Binder mutations against a bacterial type I restriction-modification specificity protein

The target is a bacterial type I restriction modification DNA specificity domain-containing protein.

Target sequence: MTPSLCYLSMLYVSLITYVKIQARANKKYWGGSIPWISARYFTDEHTIKGSEPITEEGLNNSSSKIAPKNSTILITRVSVGKFAIADKDYAINQDLTALVLKKSNINNQYLWLISEIVAERIQKNATGIGVVGVTRDFVIKQEIPLPDLETQTQIVAQIEKEQALVNANKELITLFEQKIKDKIASVWGEDSTAKEEIPA

Starting minibinder sequence: SFKEKIEKAIEWLKFYAREAEKKGYKKEAKALKELIKKLENFKGSFKELIEEIKEFLKKLLKNGNKDAYIQVKIVLIKLKKSN

Predicted starting complex, target first:
Amino acid sequence: MTPSLCYLSMLYVSLITYVKIQARANKKYWGGSIPWISARYFTDEHTIKGSEPITEEGLNNSSSKIAPKNSTILITRVSVGKFAIADKDYAINQDLTALVLKKSNINNQYLWLISEIVAERIQKNATGIGVVGVTRDFVIKQEIPLPDLETQTQIVAQIEKEQALVNANKELITLFEQKIKDKIASVWGEDSTAKEEIPA
Amino acid sequence: SFKEKIEKAIEWLKFYAREAEKKGYKKEAKALKELIKKLENFKGSFKELIEEIKEFLKKLLKNGNKDAYIQVKIVLIKLKKSN
Repeated sequence: MTPSLCYLSMLYVSLITYVKIQARANKKYWGGSIPWISARYFTDEHTIKGSEPITEEGLNNSSSKIAPKNSTILITRVSVGKFAIADKDYAINQDLTALVLKKSNINNQYLWLISEIVAERIQKNATGIGVVGVTRDFVIKQEIPLPDLETQTQIVAQIEKEQALVNANKELITLFEQKIKDKIASVWGEDSTAKEEIPA
Repeated sequence: SFKEKIEKAIEWLKFYAREAEKKGYKKEAKALKELIKKLENFKGSFKELIEEIKEFLKKLLKNGNKDAYIQVKIVLIKLKKSN
């Protein structure tokens, strides 16, 4: 039996729309307790840092919906390639696309992994066509395997193990490069005619 | 049987390689085709096959090919589970 390929959009995904920019002039919509985000709140480390508050009236009088906690929020226009897993509920703007799994049968680290893959595909596709961005239809059609939870856990665990080895090797290389640099500086700072103690 | 398991793994990898090519995932497709060739020419024990695939997985991570890594890891897990 061949391993089956599950599509994000066909099994567990819904798209969430955004608050209209032109509603910004309406003071009744701003302030309050609902965090609203745009691409500017995304970091290079794929986190969300900050938000702008909107009111219930602002949310209810727009086409906006809430991207719930644990959804993948992708930048699909302008600053493509960044994403974040929502740490709480957010209202999102038109440059963002939220992927929401309808059934919660995904390991959180596996969700991060597949979100990273989708973000990389968005960045690659946006660059390849000369237009900064991708359609929401492009995002919803991405195909990534969704195996059982045990398999997801094994995949993530092995990737984390291998990444830890890579990071340790980089630190070791940096340490050796510094030792070589220090040795070279020691030799370079000493004149060959200087009072070098004679090697025995 | 061992031969049947290898043939099913190759069949699955060929399917995914074709899908990756169709969707423009050239780096992933190339990697999967490389593994297919290794498996088609493989001569050795089941244990040696598993080690070959494990080494290929390490290569995929080193090259940042996480998409292909997931597919190959699923195949490896299925091969080990059927034994």

All structures and binding effects described here are computed predictions, not measurements.

Is Tyr25Trp/Lys66Glu predicted to be a stronger binder, a weaker binder or unchanged?

Result: A much weaker binder, with no reliable placement in the model. In the parent sequence, binder loop residue Tyr25 hydrogen-bonds to target Arg121 and Gln142, while Lys66 in helix 4 rests against target Leu113 and forms a salt bridge with Glu116. Tryptophan lacks the hydroxyl and glutamate could repel Glu116, so either mutation may be responsible.

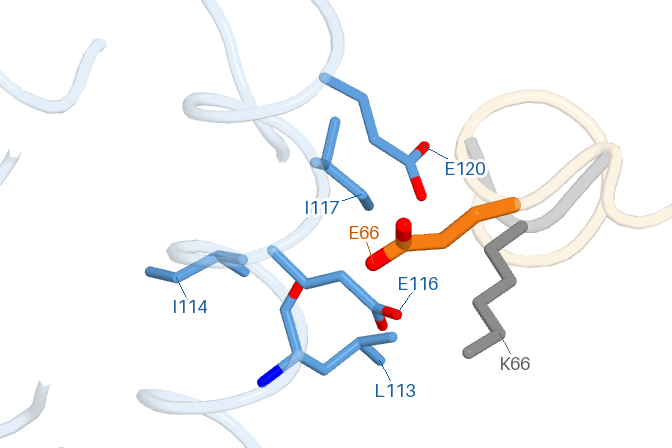
Lys66Glu overlaid on the parent pose near target Leu113, Glu116 and Ile117, with the old side chain gray, the new one orange and target residues blue. These views use one predicted model apiece and draw its polar contacts as dashes; only those that persist from model to model count as bonds in the text.

Compared with the parent sequence, does Glu11Trp/Ile77Met improve predicted binding?

Result: No, it declines. Binder position 11 in helix 1 only grazes the target, at Thr2 before and Met1 after. Met77 in helix 4 meets target Thr151 and Gln154, as isoleucine did. These contacts do not explain the decline.

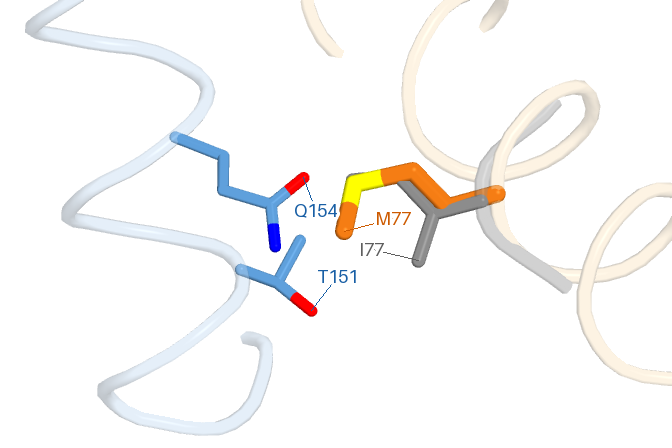
Ile77Met beside target Thr151 and Gln154.

What is the expected binding consequence of Ser82Met?

Result: Enhanced binding, and this mutant becomes the parent sequence. Neither side chain at this end of binder helix 4 holds a steady contact with the target. Binder Glu19 gains one with target Leu5, but any link is indirect.

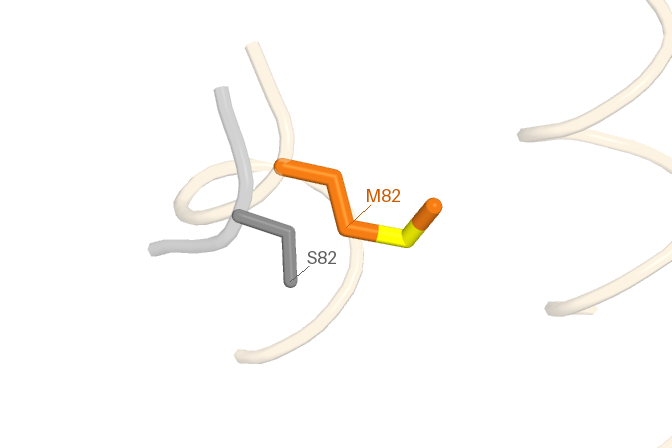
Ser82Met, with no target residue close enough to draw.

How should Glu28Asp/Lys66Gly rank against the parent sequence in predicted binding?

Result: Far below it, and the model cannot settle on a placement. Binder Glu28 in helix 2 has no lasting target contact in the parent. Glycine at 66 removes the side chain that reaches target Leu113 and Glu116 and may loosen the helix, making it the likelier cause, though it is not tested alone.

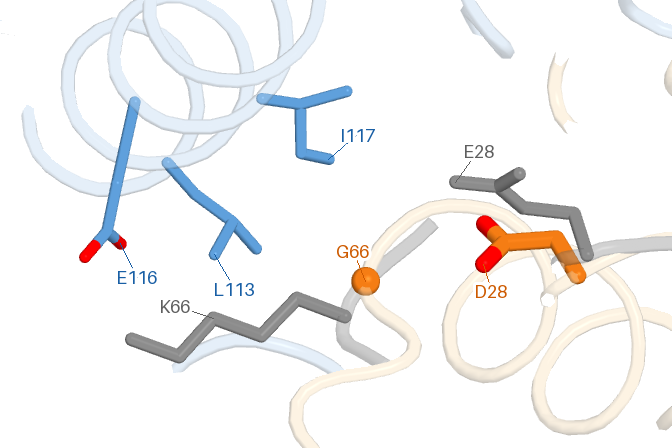
Glu28Asp/Lys66Gly overlaid on the parent pose, with target Leu113, Glu116 and Ile117.

Which direction does computed binding move with Phe56Leu/Lys66Leu?

Result: Downward. Binder Leu66 touches target Leu113, Glu116 and Ile117 but cannot form the salt bridge, and binder Ile70 loses contact with target Leu113. Nonpolar contact may be a poor substitute for the charge pair. Position 56 in helix 3 stays off the interface, although shrinking it could affect the binder's fold.

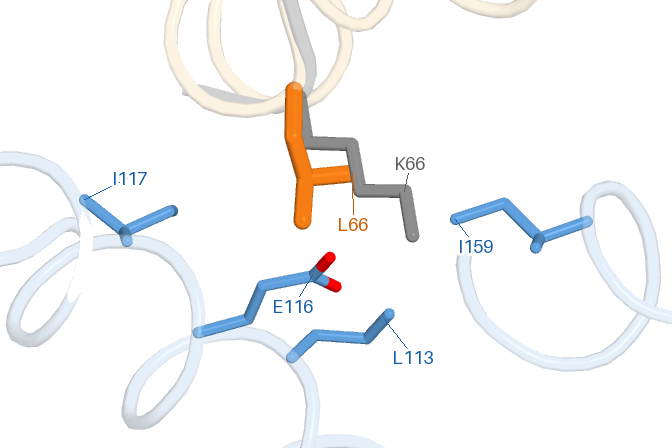
Lys66Leu among target Leu113, Glu116, Ile117 and Ile159.

Is complex formation predicted to be favoured or disfavoured by Lys27Arg/Lys54Gln?

Result: Favoured, and both mutations join the parent sequence. Binder position 27 in helix 2 remains a positive charge near target Lys124, and position 54 in helix 3 makes no steady target contact either way. The contacts offer no clear reason for the gain.

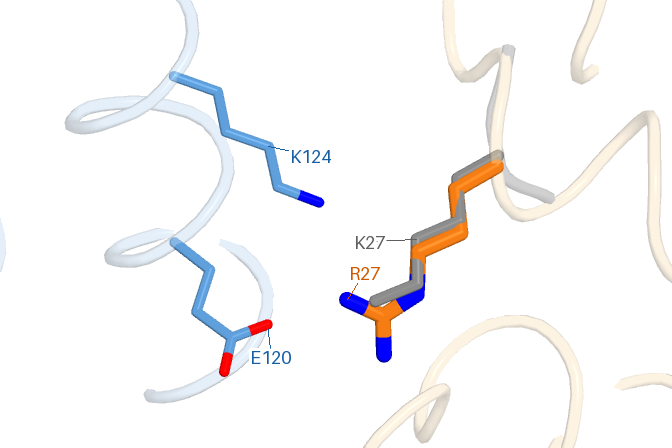
Lys27Arg near target Glu120 and Lys124.

Does Lys66Phe/Ile74Ala belong with the stronger, weaker or unchanged binders in the prediction?

Result: With the much weaker ones, and its placement is uncertain. Phenylalanine cannot replace binder Lys66's salt bridge to target Glu116, and alanine removes most of the helix 4 side chain that lies against target Pro147. Both losses could contribute.

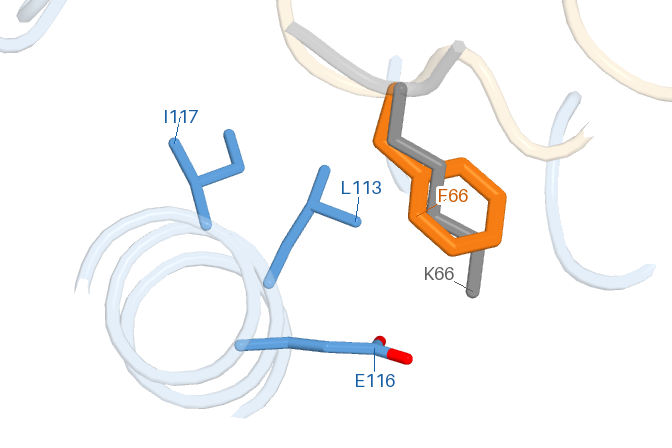
Lys66Phe overlaid on the parent pose near target Leu113, Glu116 and Ile117.

Does Tyr25Val/Lys58Tyr improve modelled binding over the parent sequence?

Result: No, it is on a par, and the parent is kept. Binder Val25 still touches target Arg121 but gives up tyrosine's hydrogen bonds. In helix 3, Tyr58 trades lysine's contact with target Glu162 for contacts with Leu165 and Val166 and a hydrogen bond to Asn169. Binder Glu28 also pairs with target Lys124. Gains and losses may cancel.

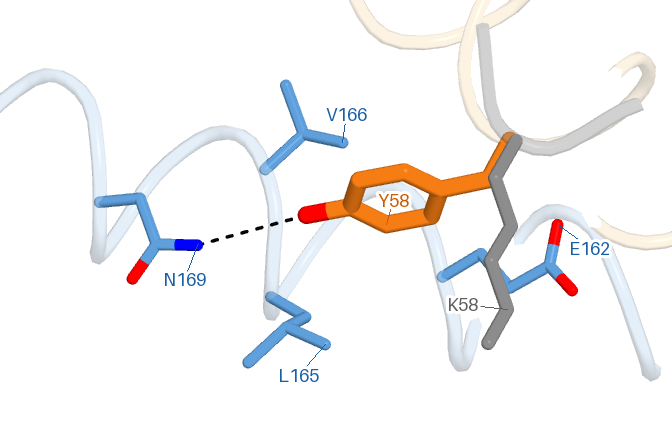
Lys58Tyr with target Glu162, Leu165, Val166 and Asn169.

What does Ile74Val do to predicted binding?

Result: It greatly reduces it. Binder Val74 still touches target Pro147, so no lost partner explains the drop. Valine is just one carbon smaller, which suggests that this nonpolar site needs a close fit.

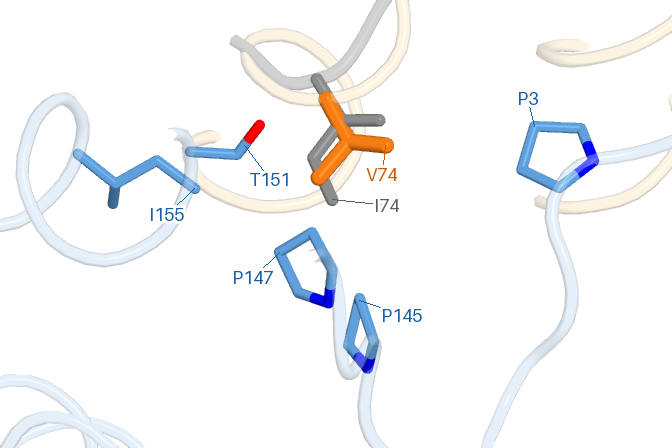
Ile74Val among target Pro3, Pro145, Pro147, Thr151 and Ile155.

Where does Asp67Ile rank against the parent sequence in computed binding?

Result: Below it. Isoleucine at this helix 4 position keeps the contact with target Ile117 but loses the salt bridge to Arg121, and binder Lys66 slips off target Leu113. The negative charge appears more useful here than added nonpolar surface.

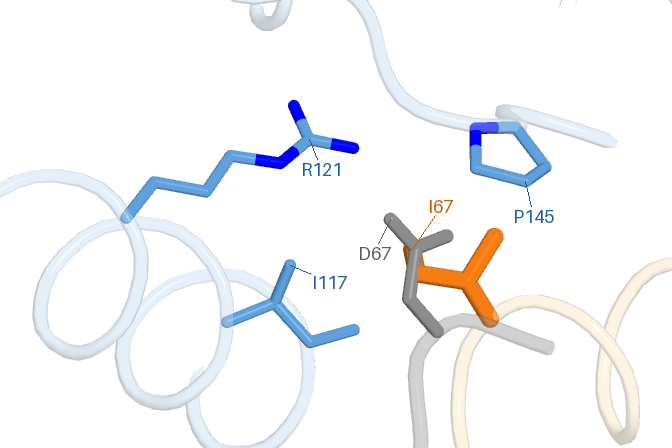
Asp67Ile beside target Ile117, Arg121 and Pro145.

Which way is binding expected to move with Glu19Arg/Lys62Glu?

Result: Upward, and both mutations are carried forward. Binder Glu19 in helix 1 sits near the like charge of target Glu143, whereas arginine forms a salt bridge with it and still touches Leu5. Binder Lys23 gains a hydrogen bond to the target Lys141 backbone, and binder Glu28 pairs with target Arg121. Position 62 in helix 3 has no steady target contact, so turning repulsion into attraction at 19 is the likely, though unisolated, cause.

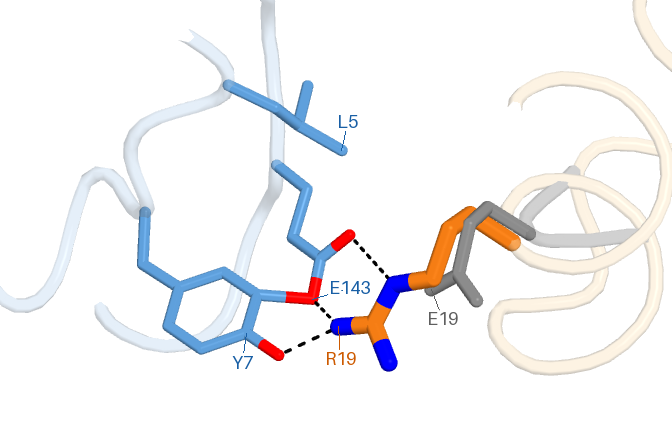
Glu19Arg with target Leu5, Tyr7 and Glu143.

Does the model favour or disfavour complex formation with Lys66Tyr/Ile70Lys?

Result: It strongly disfavours it, and the binder sits differently. In the parent, binder Ile70 in helix 4 nestles among target Tyr110, Leu113, Pro145 and Ile155. Lys70 instead hydrogen-bonds to the backbone of target Leu59, Ser62 and Ser64, while Tyr66 leaves target Leu113 and Glu116 for Val100. Burying a charge and losing a salt bridge probably make the original site unattractive.

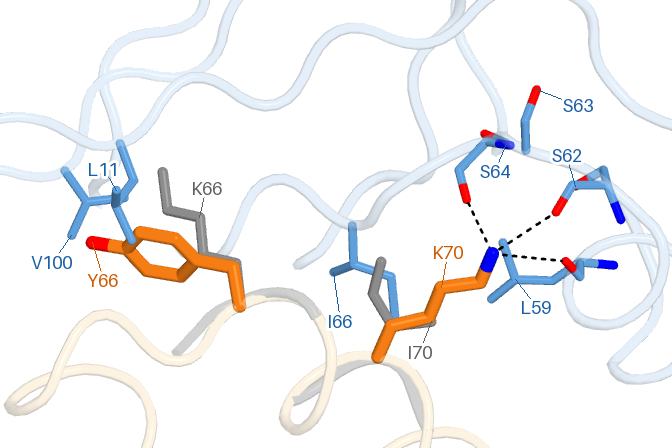
Lys66Tyr/Ile70Lys with the parent overlaid, showing target Leu59, Ser62, Ser64, Ile66 and Val100.

Is Lys73Gln a stronger, weaker or unchanged binder by prediction?

Result: Essentially unchanged, and it is not adopted. Glutamine in helix 4 keeps lysine's contact with target Ile155 but loses Gln158, while binder Trp12 and Lys78 pick up target Pro3. The charge at 73 seems dispensable.

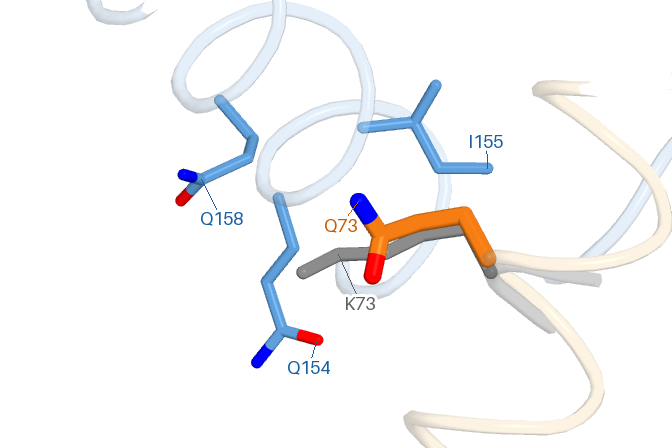
Lys73Gln near target Gln154, Ile155 and Gln158.

Does Ala20Met/Lys73Gln improve on the parent sequence's predicted binding?

Result: No, it is about equal, so the parent stays. Binder Met20 in helix 1 brushes target Arg121, which alanine does not reach, and Gln73 again keeps only target Ile155. Binder Lys23 and Tyr25 lose hydrogen bonds, perhaps offset by new contacts from binder Tyr69 to target Glu162 and binder Ile74 to target Ile155.

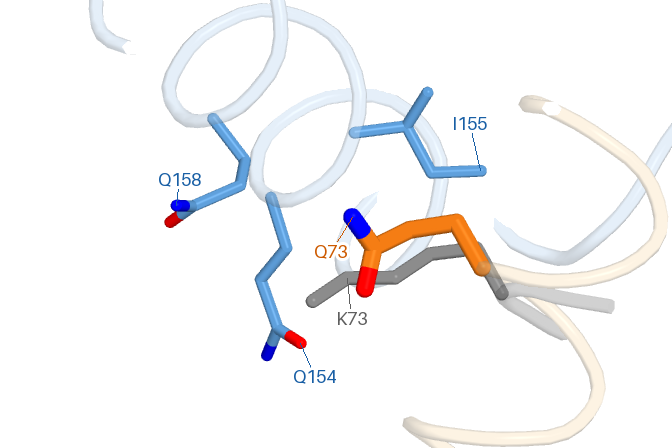
Lys73Gln in the Ala20Met/Lys73Gln mutant, with target Gln154, Ile155 and Gln158.

How is Ile74Arg expected to affect binding?

Result: It sharply reduces it, leaving no dependable model of the complex. Binder Ile74 lies against target Pro145 and Pro147, where a long, charged side chain is probably a poor match. Together with the valine mutant, this suggests that both shape and nonpolar character matter.

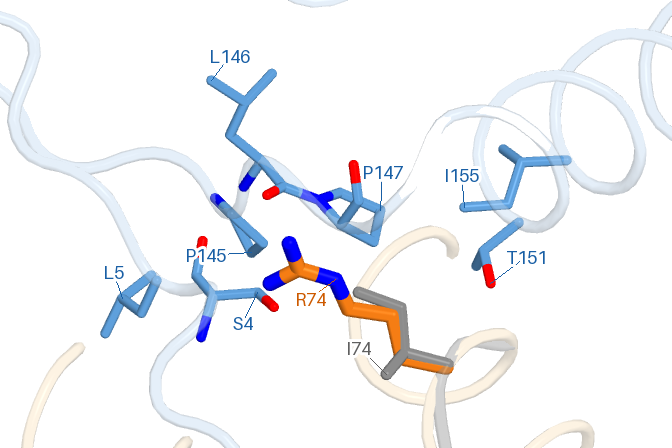
Ile74Arg overlaid on the parent pose near target Leu5, Pro145, Pro147 and Ile155.

How does Ala20Met rank against the parent sequence in modelled binding?

Result: Level with it, and the parent is retained. Methionine again just reaches target Arg121. Binder Lys23 loses its hydrogen bond to the target Lys141 backbone, and binder Tyr25 loses those to target Arg121 and the Glu143 backbone. New contacts from binder Trp12 and Tyr16 around target Met1 and Pro3 may compensate.

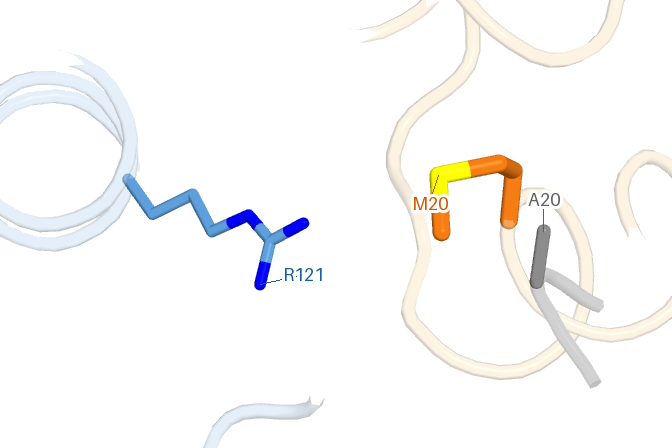
Ala20Met beside target Arg121.

The best design carries Glu19Arg/Lys27Arg/Lys54Gln/Lys62Glu/Ser82Met. It is predicted to bind far better than the starting design, with a confidently modelled interface.

Final sequence: SFKEKIEKAIEWLKFYARRAEKKGYKREAKALKELIKKLENFKGSFKELIEEIQEFLKKLLENGNKDAYIQVKIVLIKLKKMN

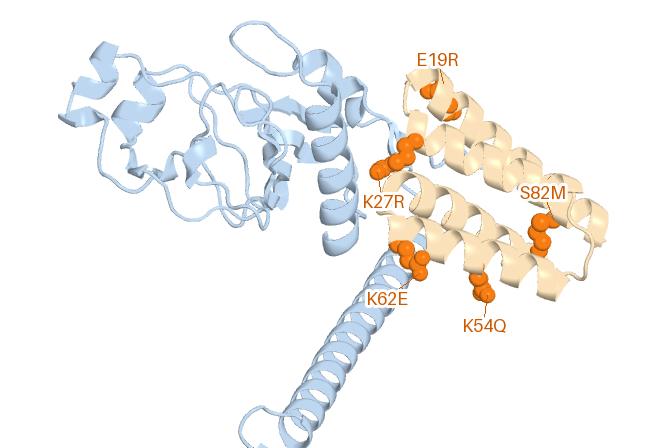
The final complex, with the target pale blue, the binder pale orange and side chains that differ from the start as orange spheres.

The predictions favour a close nonpolar fit along binder helix 4: Ile74 against target Pro145 and Pro147, and Ile70 against target Tyr110, Leu113, Pro145 and Ile155. Binder Leu61, Tyr69 and Ile77 extend this surface along the target helix bearing Gln154 and Ile159.

Around that core, they favour complementary charges: binder Lys66 for target Glu116, Arg19 for target Glu143, and acidic residues near target Arg121. Asp67 supplies that last pairing early on and Glu28 does in the final model, where binder Arg27 also pairs with target Glu120. Binder positions 20 and 73 tolerate the changes tried, as does 25 when changed to valine alongside Tyr58.

The predictions argue against shrinking or charging position 74 and making 67 nonpolar. They also caution against a charge at 70 or replacing Lys66, although those changes are only tested with a second mutation.